Redesigning a nanobody against a Sphingomonadaceae monooxygenase

The starting design is a 125-residue nanobody, modelled with all three CDR loops against a helix and the neighbouring strands of its target, a monooxygenase from Sphingomonadaceae. Every structure and binding effect here comes from computation rather than measurement.

Target sequence: MSEMRIEAATFREVLGHYPTGVCVITAINAQGSPVGMVVGSFSSVSLDPPLVGFFPAANSSSWPQIEMAGHFCVNVLASDQTALCRQIAGPGDKFAGIEFSISEHGLPLLAGAMASIECQLESVTAAGDHFLVLGRVIKLEAHRQTDPMLFFRGRYGGFADAA

Starting nanobody: QVQLQESGGGLVQPGGSLRLSCAASGLTFNSYAMGWFRQAPGKEREFVAMITLSGGSTDYADSVKGRFTISRDNGKNTVYLQMDSLKPEDTAVYYCAALKNSPREYRYPSAYDSWGQGTQVTVSS

This is the structural model for those sequences.
């Protein structure tokens, strides 16, 4: 029996035509240190209860630490935060030289982020080689009136008005 | 109505093994971290092990580390405690517990939202 298989490269190429924003999910780990991961798969989910969602890879080294913390902040990145994004996504000391404050809920708020959405972990469901994560929003705030960072066809970019 | 029901306890000789199970109902299981606690006669309920919502992270009391393994099957709404190299000091009633809020406080019984009735484990020489 012949089995149809979608090649990973084709999957990524086609899905790359759907633009996303870029967020950094932050928390404080069990050792008291900041941890974070870059996601483009963030979405609003529900108004009542107030839910948001994203899809971390099941093999992420950062997600288990965020899951253990049980609460997290979604930091919506501005177009001028490309260096921060690449550093968090890359190897090494992810938070070296990165400015952040600690919220009243004990969560890292990245300096310069357009918005912060603080969440309690609501649920985690297996979704193939990823998880579907829901967060229940406990506080959200817009900080900067500026252009967002966008991810499109494997490249970081900015917003331009249609006019 | 949330219900947690432990099973698998019993009498075992030192060095033996038991596997405890805790079946959960009345809750969205993948929204809870799960823990095992134990209480020996005349002692306070003490932390044994915890596992995160997805099963990606675990923690153990020093007294059981390397001998006990917590696991979960979210498809069966069940958490397990594999207990190997059992000692008389492990004799206790073992309780399964569910925690939705404040996972960092998971070592304290007061942090947990729901509890099972317990299952007796007796390790006798």
């Amino acid at each position: 029996m012949s089995e149809m298989r979608i090649e990973a490269a084709t999957f990524r190429e086609v899905l790359g035509h759907y633009p996303t924003g870029v967020c950094v999910i932050t928390a404080i780990n069990a050792q008291g240190s900041p941890v974070g991961m870059v996601v483009g798969s963030f979405s609003s989910v529900s108004l009542d209860p107030p839910l948001v969602g994203f899809f971390p890879a099941a093999n992420s080294s950062s997600w288990p630490q965020i899951e253990m913390a049980g609460h997290f902040c979604v930091n919506v990145l501005a177009s001028d935060q490309t260096a921060l994004c690449r550093q968090i996504a890359g190897p090494g000391d992810k938070f070296a030289g990165i400015e952040f404050s600690i919220s009243e809920h004990g969560l890292p708020l990245l300096a310069g982020a357009m918005a912060s959405i603080e969440c309690q972990l609501e649920s985690v469901t297996a979704a193939g080689d990823h998880f579907l994560v829901l967060g229940r929003v406990i506080k959200l705030e817009a900080h900067r009136q500026t252009d967002p960072m966008l991810f499109f066809r494997g490249r970081y970019g900015g917003f331009a008005d249609a006019a | 109505q949330v219900q947690l029901q432990e099973s698998g306890g019993g009498l075992v000789q030192p060095g033996g093994s038991l596997r405890l199970s805790c079946a959960a109902s009345g809750l969205t299981f993948n929204s809870y971290a799960m823990g095992w606690f134990r209480q020996a006669p005349g002692k306070e309920r003490e932390f044994v092990a915890m596992i995160t919502l997805s099963g990606g992270s675990t923690d153990y009391a020093d007294s059981v580390k390397g001998r006990f393994t917590i696991s979960r099957d979210n498809g069966k709404n069940t958490v397990y405690l594999q207990m190997d190299s059992l000692k008389p000091e492990d004799t206790a009633v073992y309780y399964c517990a569910a925690l939705k809020n404040s996972p960092r406080e998971y070592r304290y019984p007061s942090a947990y939202d729901s509890w099972g009735q317990g299952t007796q484990v007796t390790v006798s020489s």

Numbering runs sequentially along each chain, without an antibody scheme. In CDR1, N30 and S31 hydrogen bond to the target strand spanning E122 to T125. In CDR2, T52, L53 and S54 gather around target E67, while M50 lies against target M68. CDR3 reaches target M68 to H71, Q120 and E122. Below, residues belong to the binder unless marked as the target's, and the parent is the best design so far.

1. Problem: S57 grazes target P64 and M68, and N101 hydrogen bonds to target Q120. Is the S57E, N101F variant predicted to bind better or worse than the parent? Solution: Worse, so the parent stays. The variant has no reliable pose to inspect. One possibility is that a longer, negative side chain at 57 sits poorly beside the helix bearing target E67.

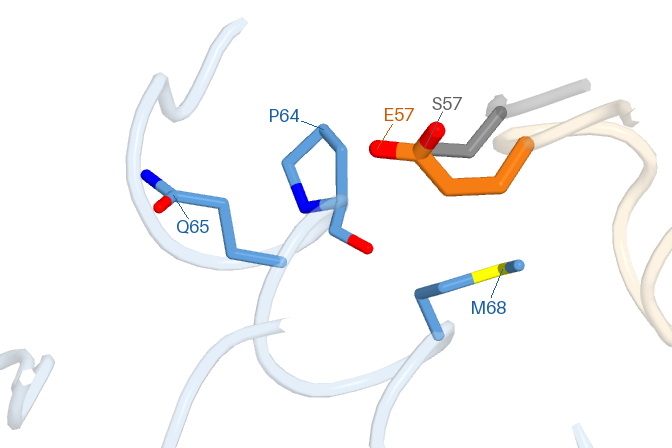
S57E beside target P64, Q65 and M68, with the old side chain gray, the new one orange and target residues blue. Each close-up shows one of several predicted models, with close polar atoms joined by dashes; only those that persist from model to model count as bonds in the text.

2. Problem: K100 forms a salt bridge with target E122, though it lies near the like charge of target R136. P103 rests on target A69 and G70. Would K100L with P103F help or hurt the modelled interaction? Solution: Hurt, and the pair is dropped. No dependable pose emerges. Leucine cannot keep the salt bridge, which may cost more than relieving the repulsion gains.

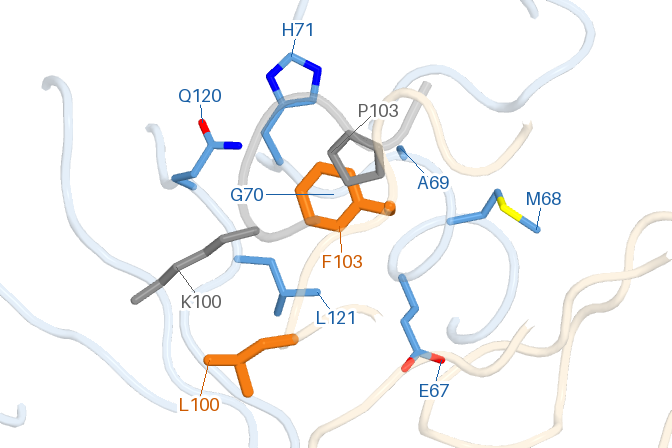
K100L and P103F with target E67 to H71, Q120 and L121.

3. Problem: G56 only brushes target P64 and E67, while P103 lies on target A69 and G70. How is predicted binding affected by G56V with P103F? Solution: Very positively, and this variant becomes the parent. V56 nestles against target P64 and F131, F103 covers target G70, and S57 settles onto target M68. L53 loses its backbone hydrogen bond to target E67, and K100 is no longer close to target R136. Valine plausibly fills a hydrophobic space that glycine leaves open, though neither substitution is tested alone.

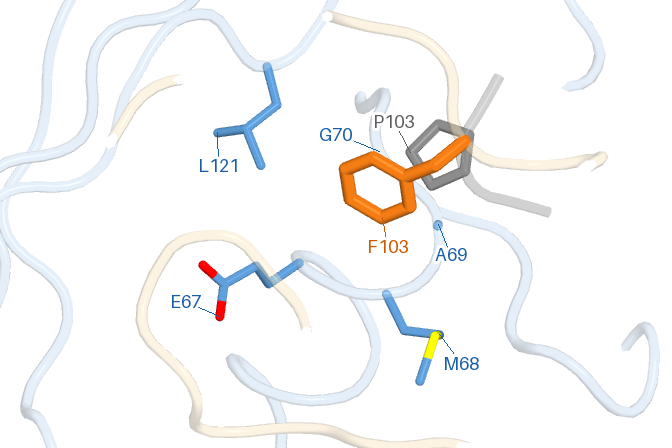
P103F with target E67 to G70 and L121.

4. Problem: N30 hydrogen bonds to target V124 and T125. T52 hydrogen bonds to target E67 and touches target M68. Is the N30R, T52I variant expected to be a stronger or weaker binder than the parent? Solution: Much weaker, so it is set aside. Its placement is uncertain, but isoleucine lacks threonine's hydroxyl, and arginine is probably too long to reproduce asparagine's bonds.

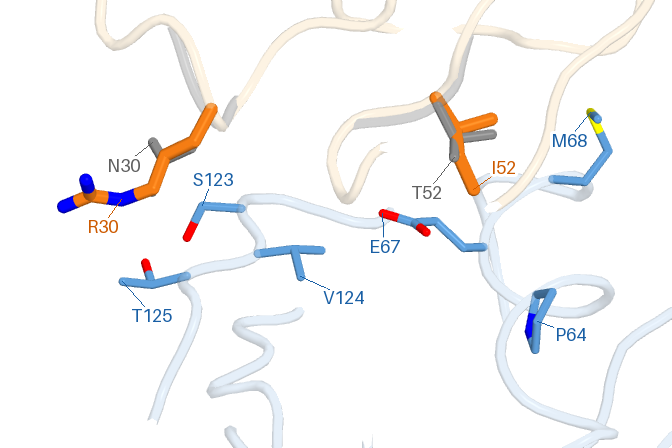
N30R and T52I laid onto the parent's pose, with target E67, M68, V124 and T125.

5. Problem: V56 sits against target P64 and F131, and E105 has no lasting contact. Does V56F with E105G reduce predicted binding? Solution: Yes, sharply, and the parent stands. With no trustworthy pose, we can only infer that a phenyl ring overfills the space that accommodates valine.

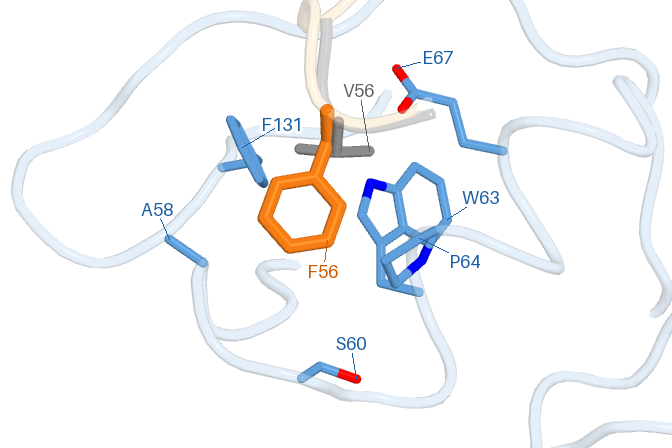
V56F with target W63, P64, E67 and F131.

6. Problem: T52 hydrogen bonds to target E67, while N101 now only skims target Q120. Should we expect the T52D, N101W variant to bind better or worse than the parent? Solution: Far worse, and neither substitution is kept. The complex cannot be modelled with confidence. Aspartate would put a negative charge beside target E67, a likely penalty, and tryptophan's bulk may add another.

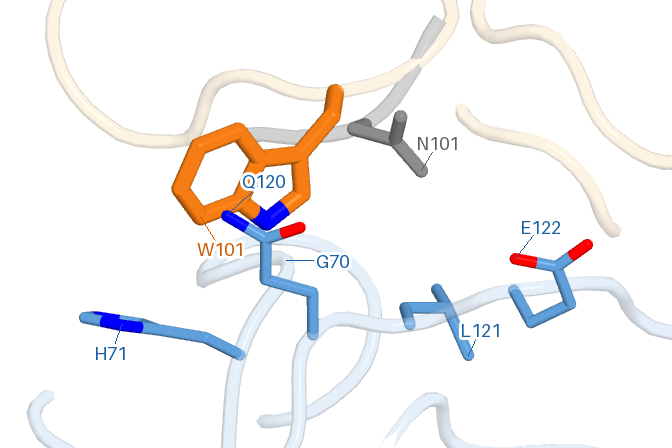
N101W laid onto the parent's pose, with target G70, H71 and Q120 to E122.

7. Problem: S54 hydrogen bonds to target E67 and touches target V124 and F131. S57 hydrogen bonds to the backbone of target P64 and touches target M68. Would S54T with S57L help or hurt predicted binding? Solution: Hurt, badly, so both serines stay. No pose is convincing. Leucine cannot make serine's side-chain hydrogen bond, and even threonine's extra methyl may crowd position 54.

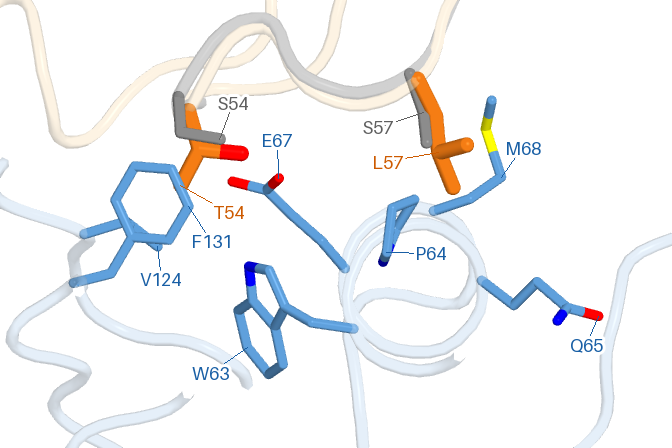
S54T and S57L laid onto the parent's pose, with target P64, E67, M68, V124 and F131.

8. Problem: L53 lies along target L121, S123 and V124, while S54 holds target E67 through backbone and side chain. Is the L53F, S54G variant a stronger or weaker binder in the prediction? Solution: Far weaker, leaving the parent unchanged. The pose is unresolved. Glycine removes a hydroxyl and may loosen the loop, and a rigid ring may fit the strand poorly.

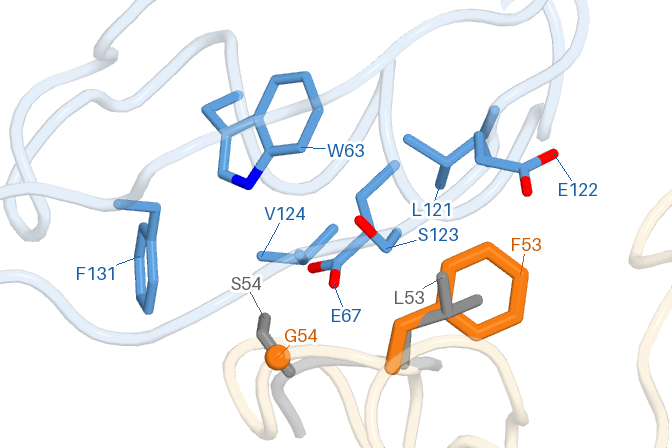
L53F and S54G with target E67, L121 to V124 and F131.

9. Problem: F103 covers target G70, and Y106 leans on target M68. Does F103N with Y106W reduce computed binding? Solution: No, binding roughly holds, and the parent is retained. N103 makes no persistent contact, while W106 still meets target M68. The larger ring might offset a loss at 103, or both substitutions might matter little here.

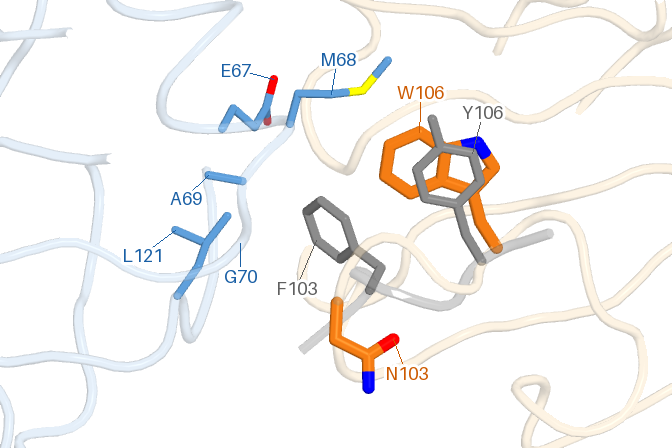
F103N and Y106W with target E67 to G70 and L121.

10. Problem: N30 bonds to target V124 and T125, and Y106 touches target M68. Is the N30H, Y106L variant predicted to bind better or worse than the parent? Solution: Much worse, and it is discarded without a reliable pose. Both replacements of N30 accompany large losses, suggesting that its compact amide suits the strand, although each comes with a second substitution.

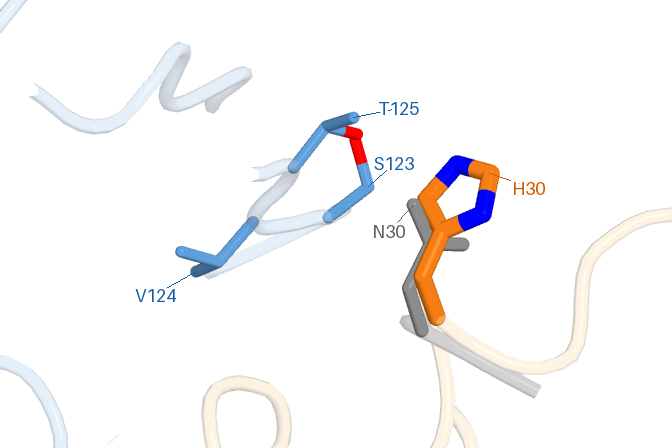
N30H with target S123, V124 and T125.

11. Problem: R104 has no stable contact in this parent, while Y106 rests on target M68. Would R104H with Y106V help or hurt the computed interaction? Solution: Hurt, considerably, so the parent remains. H104 just grazes target H71, and V106 has no lasting contact. Valine is probably too short to reach the methionine, which may also apply to leucine in the previous variant.

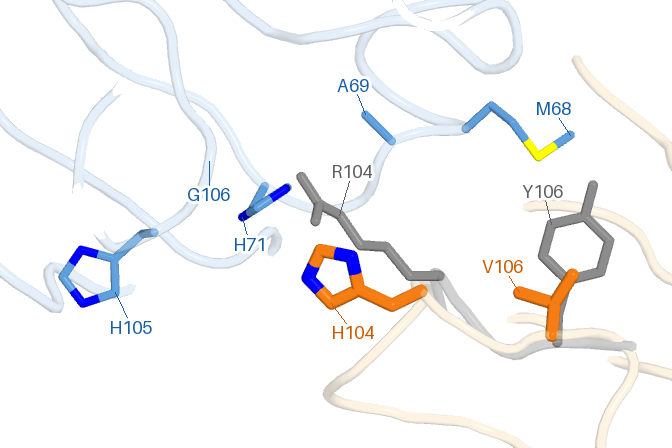
R104H and Y106V with target M68, A69 and H71.

12. Problem: N101 skims target Q120, Y106 touches target M68, and neither E105 nor A111 makes steady contact. How is modelled binding affected by N101Y, E105G, Y106R and A111G together? Solution: Positively, and all four enter the new parent. Y101 lies against target Q120, R106 keeps contact with target M68, and both glycines stay off the interface. L53 regains its backbone bond to target E67, and F103 extends onto target A69. Tyrosine may add useful surface while arginine's long chain stands in for a ring, but the credit cannot be divided.

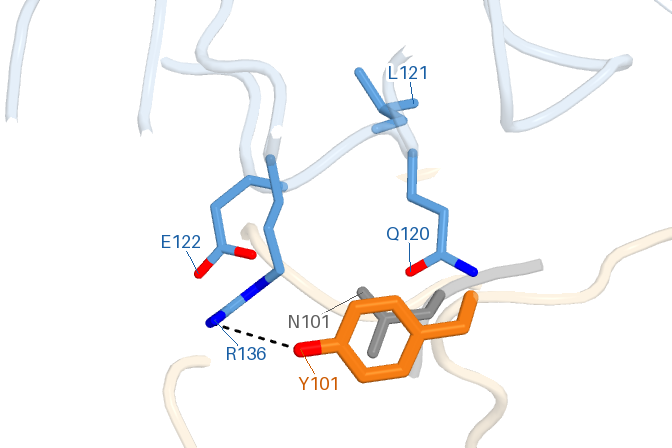
N101Y with target Q120, L121, E122 and R136.

13. Problem: F103 now spans target M68, A69 and G70, and R106 touches target M68. Is the F103P, R106Y variant, which restores two starting residues, expected to be stronger or weaker than the parent? Solution: Much weaker, so neither reversal is kept. Y106 still meets target M68, but P103 scarcely reaches target A69. Although Y101 gains target G70, L53 and V56 lose contacts with target E67, and S57 with target M68. Since asparagine at 103 is tolerated in variant 9, proline may do more than remove surface, perhaps reshaping CDR3 and shifting CDR2.

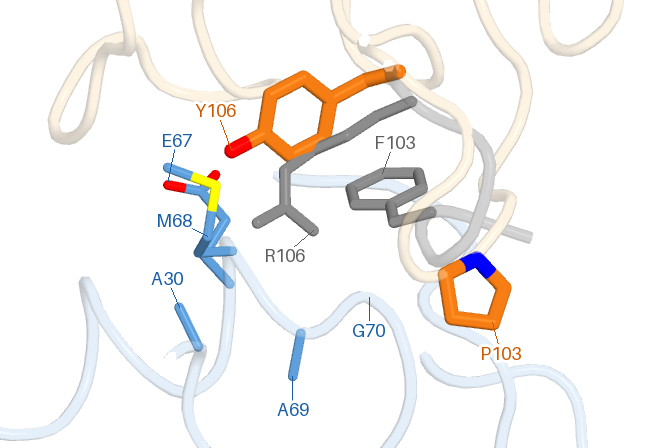
F103P and R106Y with target A30 and E67 to G70.

14. Problem: L53 bonds through its backbone to target E67 and lies along target L121, S123 and V124. G105 has no regular partner. Does L53M with G105R reduce predicted binding? Solution: No, it increases it, and this variant becomes the parent. M53 keeps those contacts and adds target E122, while R105 makes no steady contact. N30 loses a hydrogen bond to target V124, and V56 loses touch with target E67. Flexible methionine may follow the strand more closely, though an indirect effect of arginine remains possible.

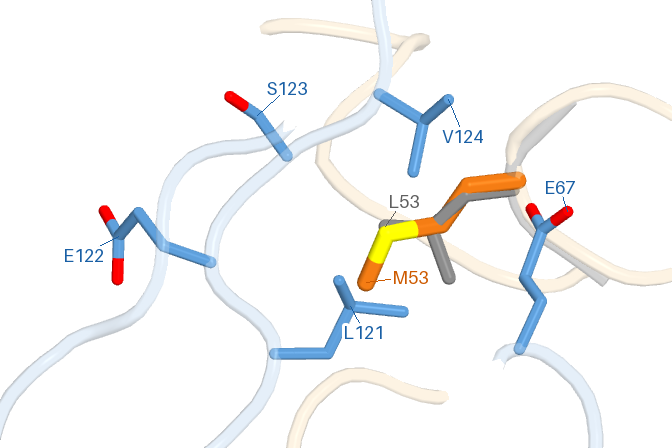
L53M with target E67 and L121 to V124.

15. Problem: S31 hydrogen bonds to the backbone of target E122, and F103 covers target M68 to G70. Should the S31Y, F103R variant be expected to bind better or worse than the parent? Solution: Far worse, and the parent stays. Y31 rests on target E122 and S123 without the hydrogen bond, and R103 bonds to target H71. N30 recovers its lost bond to target V124, but Y101 loses a backbone bond to target Q120. The new contacts apparently fail to repay those surrendered.

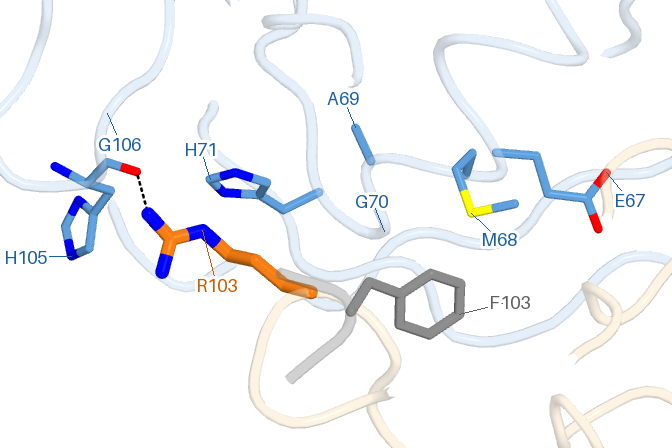
F103R with target E67 to H71.

The best design overall is variant 14, carrying L53M, G56V, N101Y, P103F, E105R, Y106R and A111G relative to the start. It is predicted to bind far better than the starting design, with a confidently modelled interface.

Final nanobody: QVQLQESGGGLVQPGGSLRLSCAASGLTFNSYAMGWFRQAPGKEREFVAMITMSGVSTDYADSVKGRFTISRDNGKNTVYLQMDSLKPEDTAVYYCAALKYSFRRRRYPSGYDSWGQGTQVTVSS

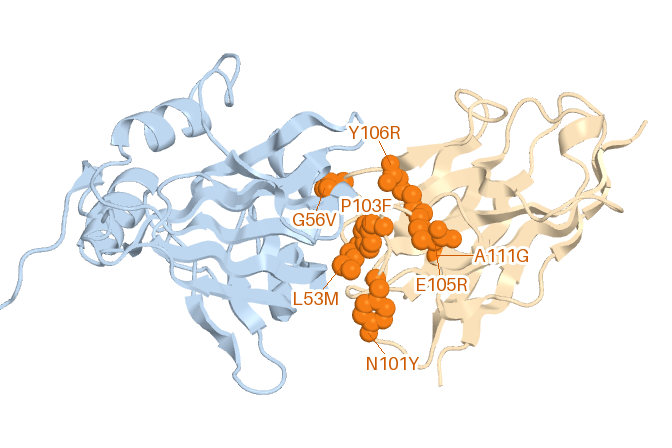
The final complex, with the target pale blue, the binder pale orange and side chains that differ from the start as orange spheres.

What, then, does this target want? The predictions favor small polar anchors: N30 and S31 along the target strand, T52 and S54 around target E67, and S57 at the backbone of target P64. They also favor keeping the positive K100 opposite target E122. Around these, they favor packing matched to the space: flexible M53 on the strand, compact V56 against target P64 and F131, Y101 on target Q120, and F103 across target M68 to G70. Target M68 is also covered by M50 and a far-reaching side chain at 106, whether arginine, tyrosine or tryptophan.

The predictions argue against enlarging the anchors or stripping their hydrogen-bonding groups, and against acids near target E67, phenylalanine at 53 or 56, proline or arginine at 103, and shorter branched residues at 106. Because every variant combines substitutions, each of these preferences remains an inference.